The target is a DUF1048 domain-containing protein from Bacillota.

Target sequence: MFKWYKKYREEKRDYKLYKKRIAALPEDYKTAMKAIETYLWNFAKGAGMFEILKNVLEMFENAAADNLELKAVIGDDLAEFADNLLNEYPEETWMDKQRTKLRDSIK

Starting nanobody binder, numbered sequentially along the chain: QVQLVESGGGLVQAGGSLTLSCVASGRTPSIFRVGWFRQAPGKEREFVAAIRWRGGRTNYADSVKGRFTISRDDAKNTVYLQMNSLKPEETAVYYCAAIVLLRDSGKFTANLYWGQGTQVTVSS

In silico complex, binder last:
Amino acid sequence: MFKWYKKYREEKRDYKLYKKRIAALPEDYKTAMKAIETYLWNFAKGAGMFEILKNVLEMFENAAADNLELKAVIGDDLAEFADNLLNEYPEETWMDKQRTKLRDSIK
Amino acid sequence: QVQLVESGGGLVQAGGSLTLSCVASGRTPSIFRVGWFRQAPGKEREFVAAIRWRGGRTNYADSVKGRFTISRDDAKNTVYLQMNSLKPEETAVYYCAAIVLLRDSGKFTANLYWGQGTQVTVSS
């Protein structure tokens, strides 16, 4: 089996599982997870954003299993939470890529 | 990672006051939010109050608004819960929890860490 084909199959399987896991969340968590996904992909420069999303999903699954309400976990401002995810990984955004190009233009 | 240690629990008369502390250690700059939750025997764990690590924005459960104040001492990595006008039904184990958004060796993690809890008993 070619290395490229094996990787492609693994990534497709991962995405299918991710979608199924979101569908299994309680409604408040499911709505937030979908909104975060849509928001973050507007900034994504590549596949690294998917790793961030999978990790947030795992945290939401654990919080939901503990019967915690979504707002008790992330607060009442979903955009603020999502922006903090972006701030921890600025290199995963196209905005940071453009800023880096600007900095490097005079080196 | 992040470790949380609660203190300040104890026995207090109804109408009295108590201050809880939660000391955070480890990767504390990666903390997004710290909250207090409580669990009475036979009941589900419920949200009490939370504070953003940066910026200090606070949130409160409706049942404690005006009576409880959450705050942070940046220098000590400590979150406080000042509880005033305590009611007997607020008898519970109080837990500190932190949401940590951590980048480690290129790997992102988002985790919820719990302290071990501190008992608050409000006598009538």

Nothing here was measured: all structures and binding effects are computational predictions.

Step 1. In which direction does the binder mutation A110G move binding?

Prediction: Sharply downward. Ala110 in CDR3 rests against the target's Met59, while the glycine variant has no reliable pose. Losing the methyl group probably removes useful packing and loosens the loop. The starting sequence remains the working design.

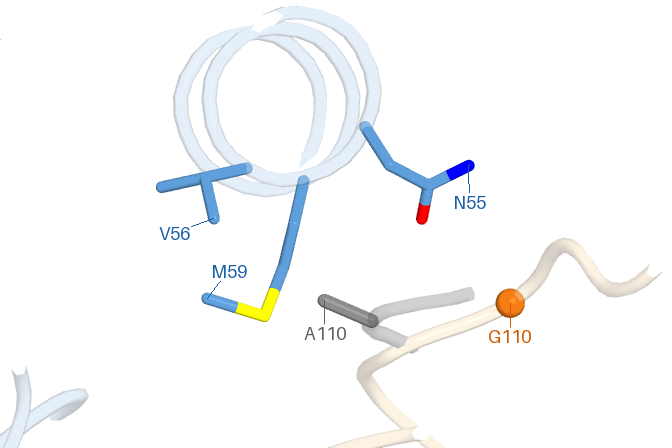
A110G, laid onto the earlier design's pose, beside target Asn55, Val56 and Met59, with the old side chain gray, the new orange and target residues blue. Dashes in these pictures mark polar contacts in a single prediction; a bond that most other predictions lack is treated as absent in the text.

Step 2. Does the R33D variant retain less affinity than the working design?

Prediction: Yes, far less. Arg33 in CDR1 hydrogen-bonds to the backbone of target Ala72 and Val73 and lies against Ile74. Aspartate is short and cannot donate those bonds, which may explain why no dependable complex emerges. Arg33 stays.

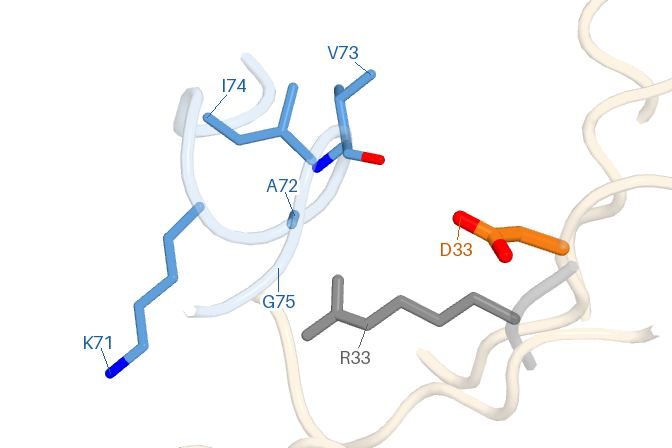
R33D with target residues Lys71 through Gly75.

Step 3. How does L101I change affinity?

Prediction: It probably leaves it about the same. Leu101 in CDR3 touches target Asn84 and Leu85; isoleucine touches Leu85 and Glu88. An equally large hydrophobic side chain seems to make an even trade here, and the mutation is not adopted.

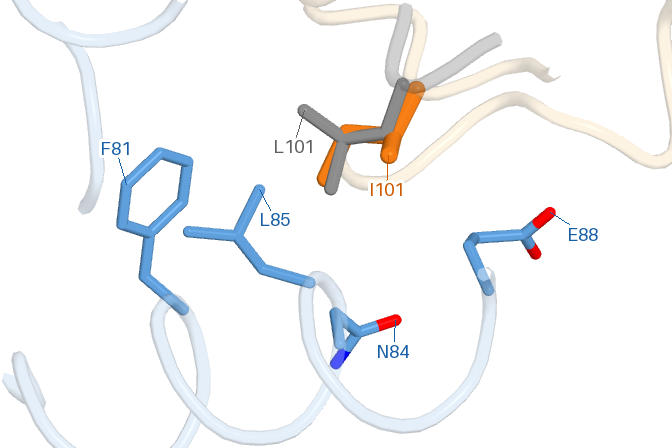
L101I with target Phe81, Asn84, Leu85 and Glu88.

Step 4. True or false: F108W weakens binding.

Prediction: False; binding barely shifts. Phe108 in CDR3 covers target Ile52, Asn55, Leu85 and Tyr89, with backbone hydrogen bonds to Asn55 and Tyr89. Tryptophan keeps only the packing with Ile52 and Tyr89. New contacts elsewhere may compensate, including binder Thr109 bonding to target Tyr89 and binder Leu112 meeting target Met59. Phe108 stays.

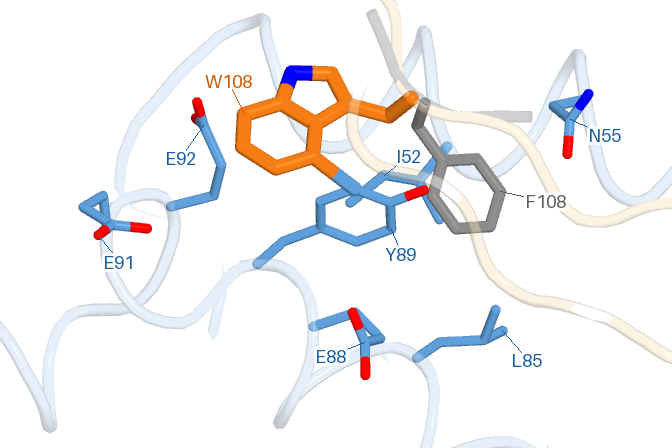
F108W with target Ile52, Asn55, Leu85 and Tyr89.

Step 5. What is the expected effect of N111I?

Prediction: Greatly diminished binding. Asn111 in CDR3 only grazes target Met59, so its contacts do not explain why the variant lacks a convincing pose. Asparagine may support the loop's shape, and it is retained.

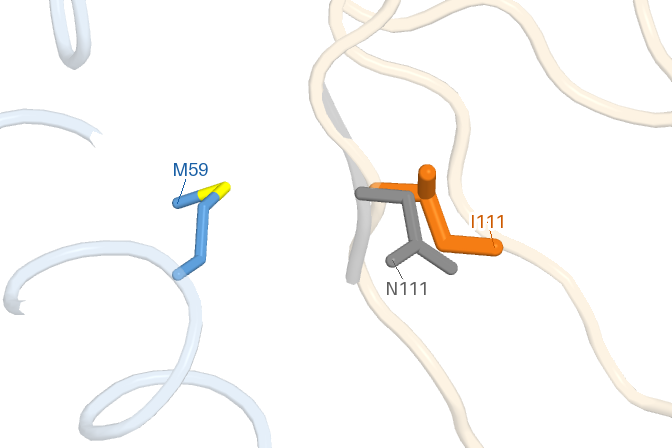
N111I with target Met59.

Step 6. Would you expect A110Y to destabilise the complex?

Prediction: Yes, severely. The variant cannot be placed with confidence. Where the binder's Ala110 meets target Met59, there is probably too little room for an aromatic ring. The working design is unchanged.

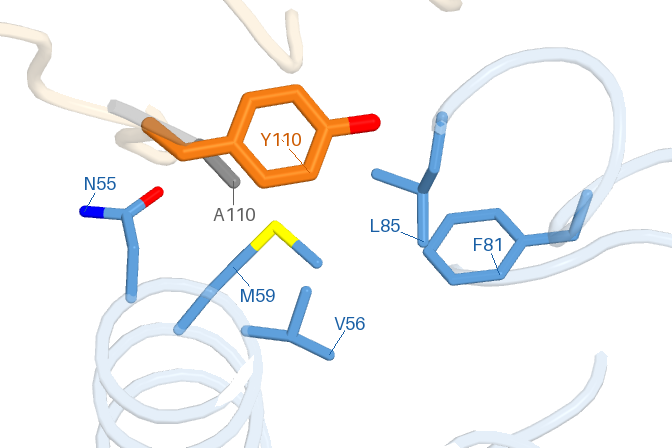
A110Y with target Asn55, Val56, Met59, Phe81 and Leu85.

Step 7. Which way does binding go with R57W?

Prediction: Steeply downward. Arg57 in CDR2 makes only glancing contact with target Asp76 and Glu80, yet tryptophan leaves the pose uncertain. A flexible positive side chain plausibly suits this acidic patch better than a bulky neutral ring. Arg57 stays.

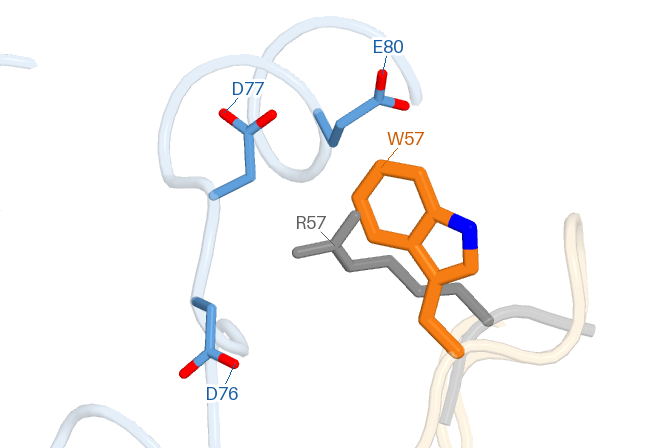
R57W with target Asp76, Asp77 and Glu80.

Step 8. Does the K107E variant hold less affinity than the working design?

Prediction: Yes, it holds less. Either residue at this CDR3 position makes a backbone hydrogen bond to target Tyr89. Elsewhere, binder Arg33 loses its bond to target Val73, while binder Leu112 and Trp114 gain contacts with target Ala63 and Asp66, respectively. The reversed charge may be unwelcome near the target's acidic residues. Lys107 stays.

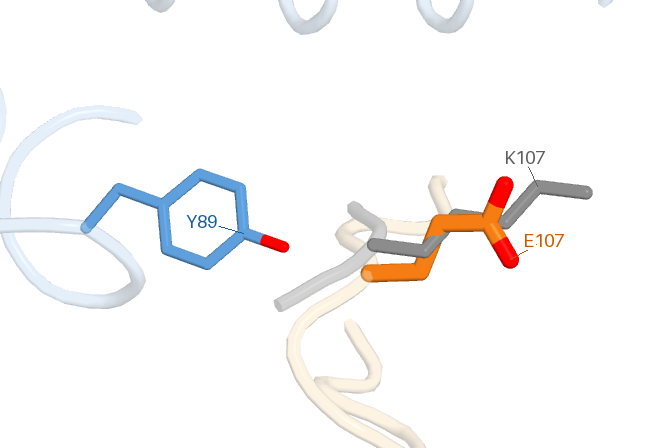
K107E with target Tyr89.

Step 9. What does I99A do to affinity?

Prediction: It probably lowers it greatly. Ile99 in CDR3 nestles against target Met59 and Val73. Alanine likely leaves a gap at this hydrophobic patch, and no trustworthy pose is found. The mutation is discarded.

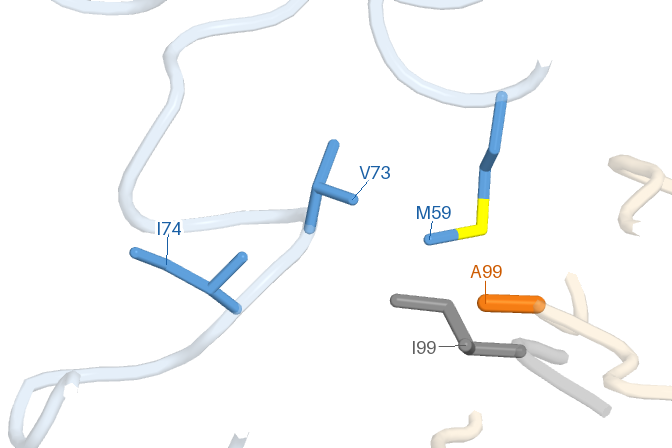
I99A with target Met59, Val73 and Ile74.

Step 10. True or false: R52M makes a weaker binder.

Prediction: False; there is little change. Arg52 in CDR2 forms a salt bridge with target Glu80 and a hydrogen bond to Asn84. Methionine instead leans on target Phe81 and Asn84. Binder Phe32 and Arg54 gain packing, while Arg33, Ile99 and Leu101 lose some. The exchanges appear to balance, and Arg52 stays.

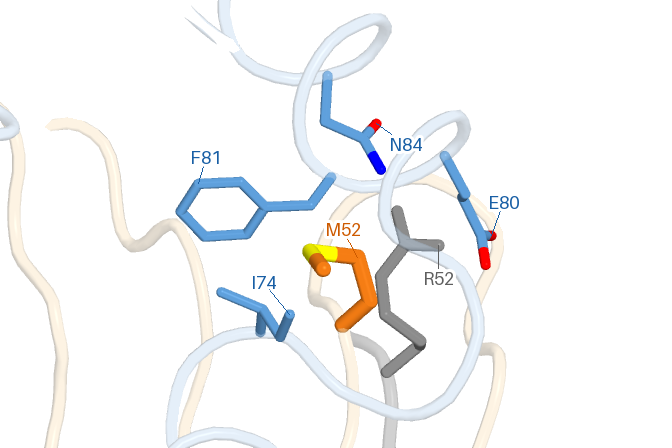
R52M with target Ile74, Glu80, Phe81 and Asn84.

Step 11. What effect should L101K have on binding?

Prediction: It should diminish it greatly. The binder's Leu101 sits against target Asn84 and Leu85, whereas the lysine variant finds no reliable placement. Burying a charge beside that target leucine is probably costly. The mutation is dropped.

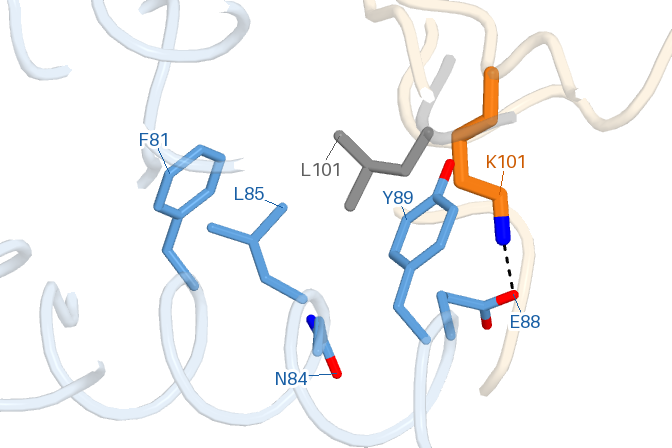
L101K with target Phe81, Asn84, Leu85, Glu88 and Tyr89.

Step 12. Is F32H likely to destabilise the complex?

Prediction: Yes, strongly. Phe32 in CDR1 lies against target Phe81 and Asn84. Histidine's smaller, more polar ring is presumably a poorer partner for Phe81, and the pose becomes unreliable. Phe32 stays.

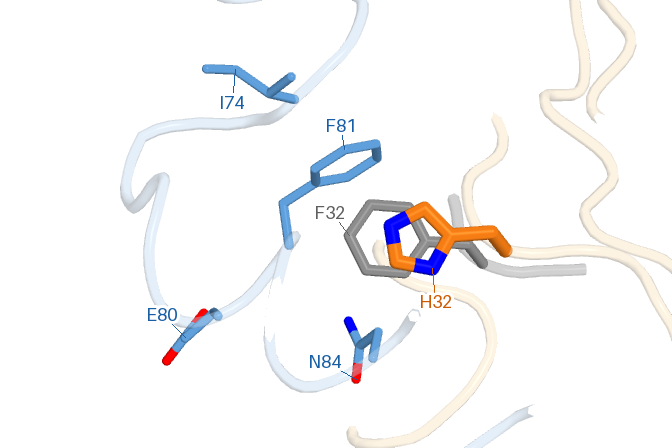
F32H with target Ile74, Glu80, Phe81 and Asn84.

Step 13. In which direction does I99L move binding?

Prediction: Upward. Leucine keeps isoleucine's contacts with target Met59 and Val73 and also reaches Ile74 and Phe81, while binder Arg33 gains contact with target Gly75. Branching farther from the backbone seems to fill this hydrophobic patch better. I99L enters the working design.

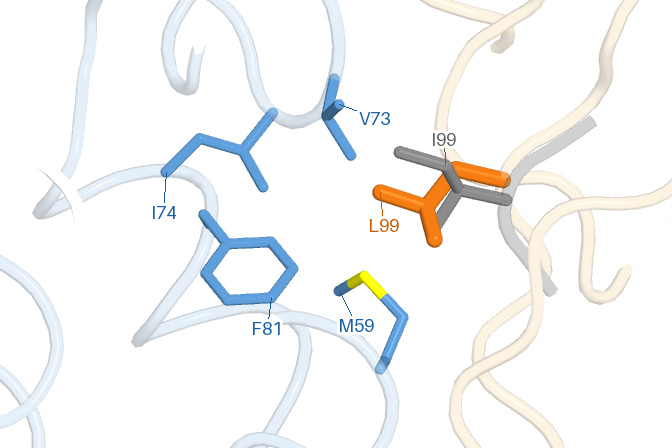
I99L with target Met59, Val73, Ile74 and Phe81.

Step 14. Does the F108I variant retain less affinity than the working design?

Prediction: Yes, it retains less. The binder's Phe108 now spans target Ile52, Asn55, Val56, Leu85 and Tyr89. Isoleucine packs with just Ile52 and Tyr89, keeping the backbone bond to Asn55 but losing the one to Tyr89. Tryptophan was tolerated with similar packing partners, so a broad aromatic face may be what matters. Phe108 stays.

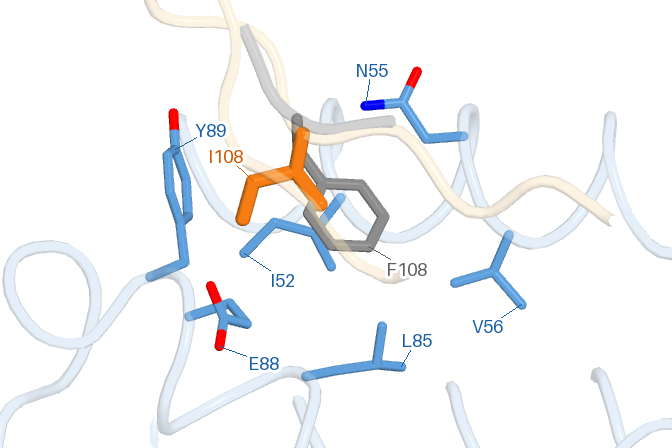
F108I with target Ile52, Asn55, Val56, Leu85 and Tyr89.

Step 15. How does A110V change affinity?

Prediction: It probably raises it. Valine preserves alanine's contact with target Met59 and adds Asn55. Taken with glycine and tyrosine, this suggests a snug space that accepts a modest increase in hydrophobic bulk. A110V joins I99L in the working design.

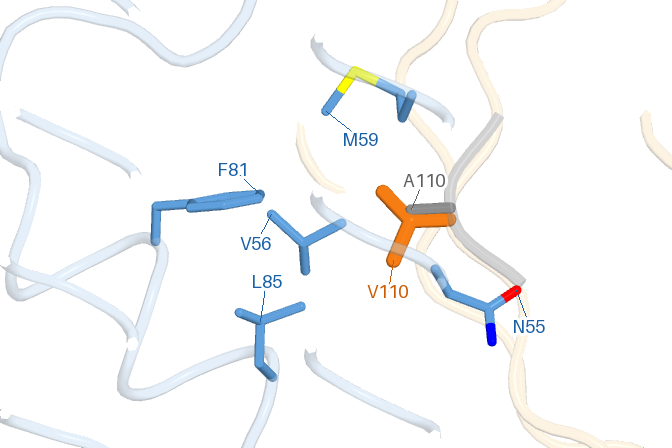
A110V with target Asn55, Val56, Met59, Phe81 and Leu85.

Step 16. True or false: L101I, now added to I99L+A110V, weakens binding.

Prediction: False; binding strengthens. Isoleucine keeps leucine's contacts with target Asn84 and Leu85 and adds Phe81. Binder Val110 reaches target Val56, binder Arg103 gains a backbone bond to target Glu88, and binder Phe108 switches its backbone bond from target Asn55 to Glu51. This mutation made little difference in step 3, so its benefit seems to depend on the remodelled CDR3. It is carried forward.

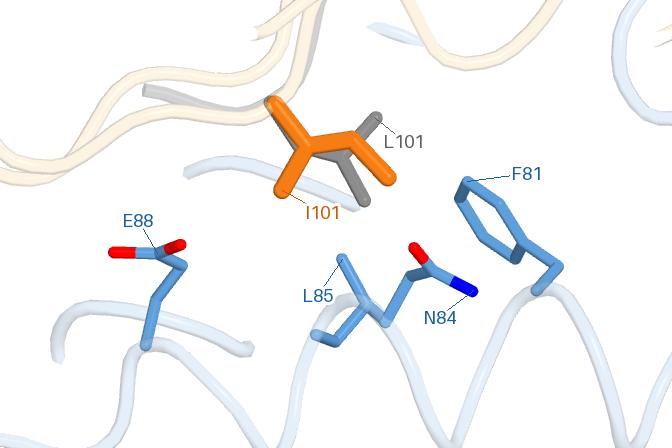
L101I with target Phe81, Asn84, Leu85 and Glu88.

Step 17. What is the expected effect of F108S?

Prediction: Diminished binding. Here the binder's Phe108 covers target Glu51, Ile52, Asn55 and Glu88. Serine touches Tyr89 instead, and the backbone bond returns from Glu51 to Asn55. Binder Arg103 also loses its hydrogen bonds to target Glu88. A small polar group probably cannot replace the ring's coverage, so Phe108 stays.

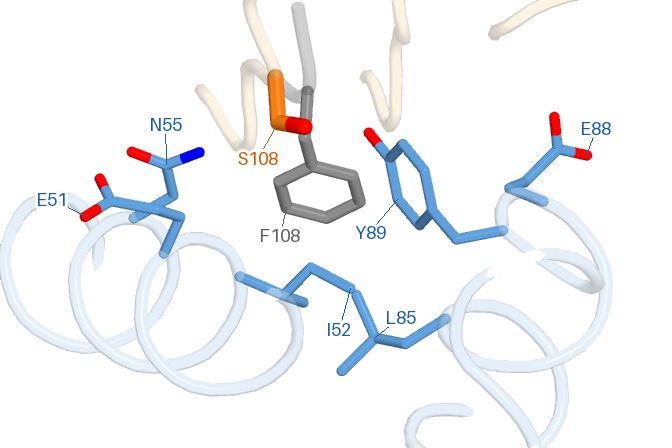
F108S with target Glu51, Ile52, Asn55, Leu85, Glu88 and Tyr89.

The best design overall is I99L+L101I+A110V, which is predicted to bind far better than the start and has a confidently modelled interface.

Final sequence: QVQLVESGGGLVQAGGSLTLSCVASGRTPSIFRVGWFRQAPGKEREFVAAIRWRGGRTNYADSVKGRFTISRDDAKNTVYLQMNSLKPEETAVYYCAALVILRDSGKFTVNLYWGQGTQVTVSS

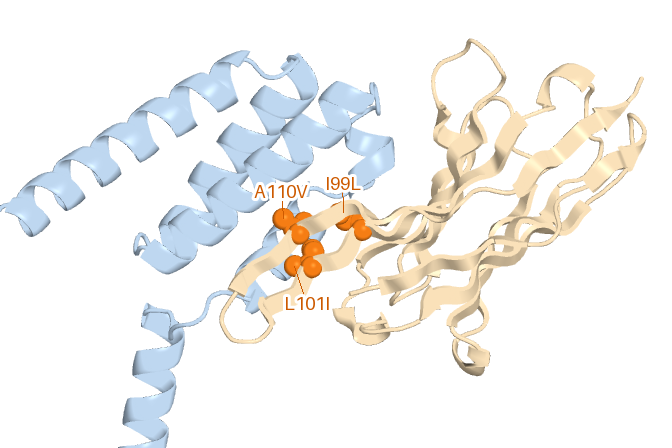
The whole final complex, with the target pale blue, the binder pale orange and the side chains that differ from the start as orange spheres.

The predictions favor closely fitted hydrophobic side chains against the target's helices. Binder Leu99, Ile101 and Val110 converge on target Phe81, with Leu99 and Val110 also meeting Met59, and Ile101 meeting Leu85. The binder does best with phenylalanine at 32, also against Phe81, and an aromatic ring at 108, over target Ile52.

Around this core, the predictions favor keeping binder Arg33 for hydrogen bonds to the backbone of target Lys71 through Val73, and Arg57 for its salt bridge to target Asp76. Binder Lys107 and Asn111 are also worth keeping, while position 52 tolerates arginine or methionine. Binder Phe37, Phe47 and Trp114 cover target Leu68 and Ala72, though these framework positions were never varied.

In the binder, the predictions argue against shrinking 99 or 110, putting a large ring at 57 or 110, removing the ring at 108, making 32 or 101 more polar, and placing negative charge at 33 or 107.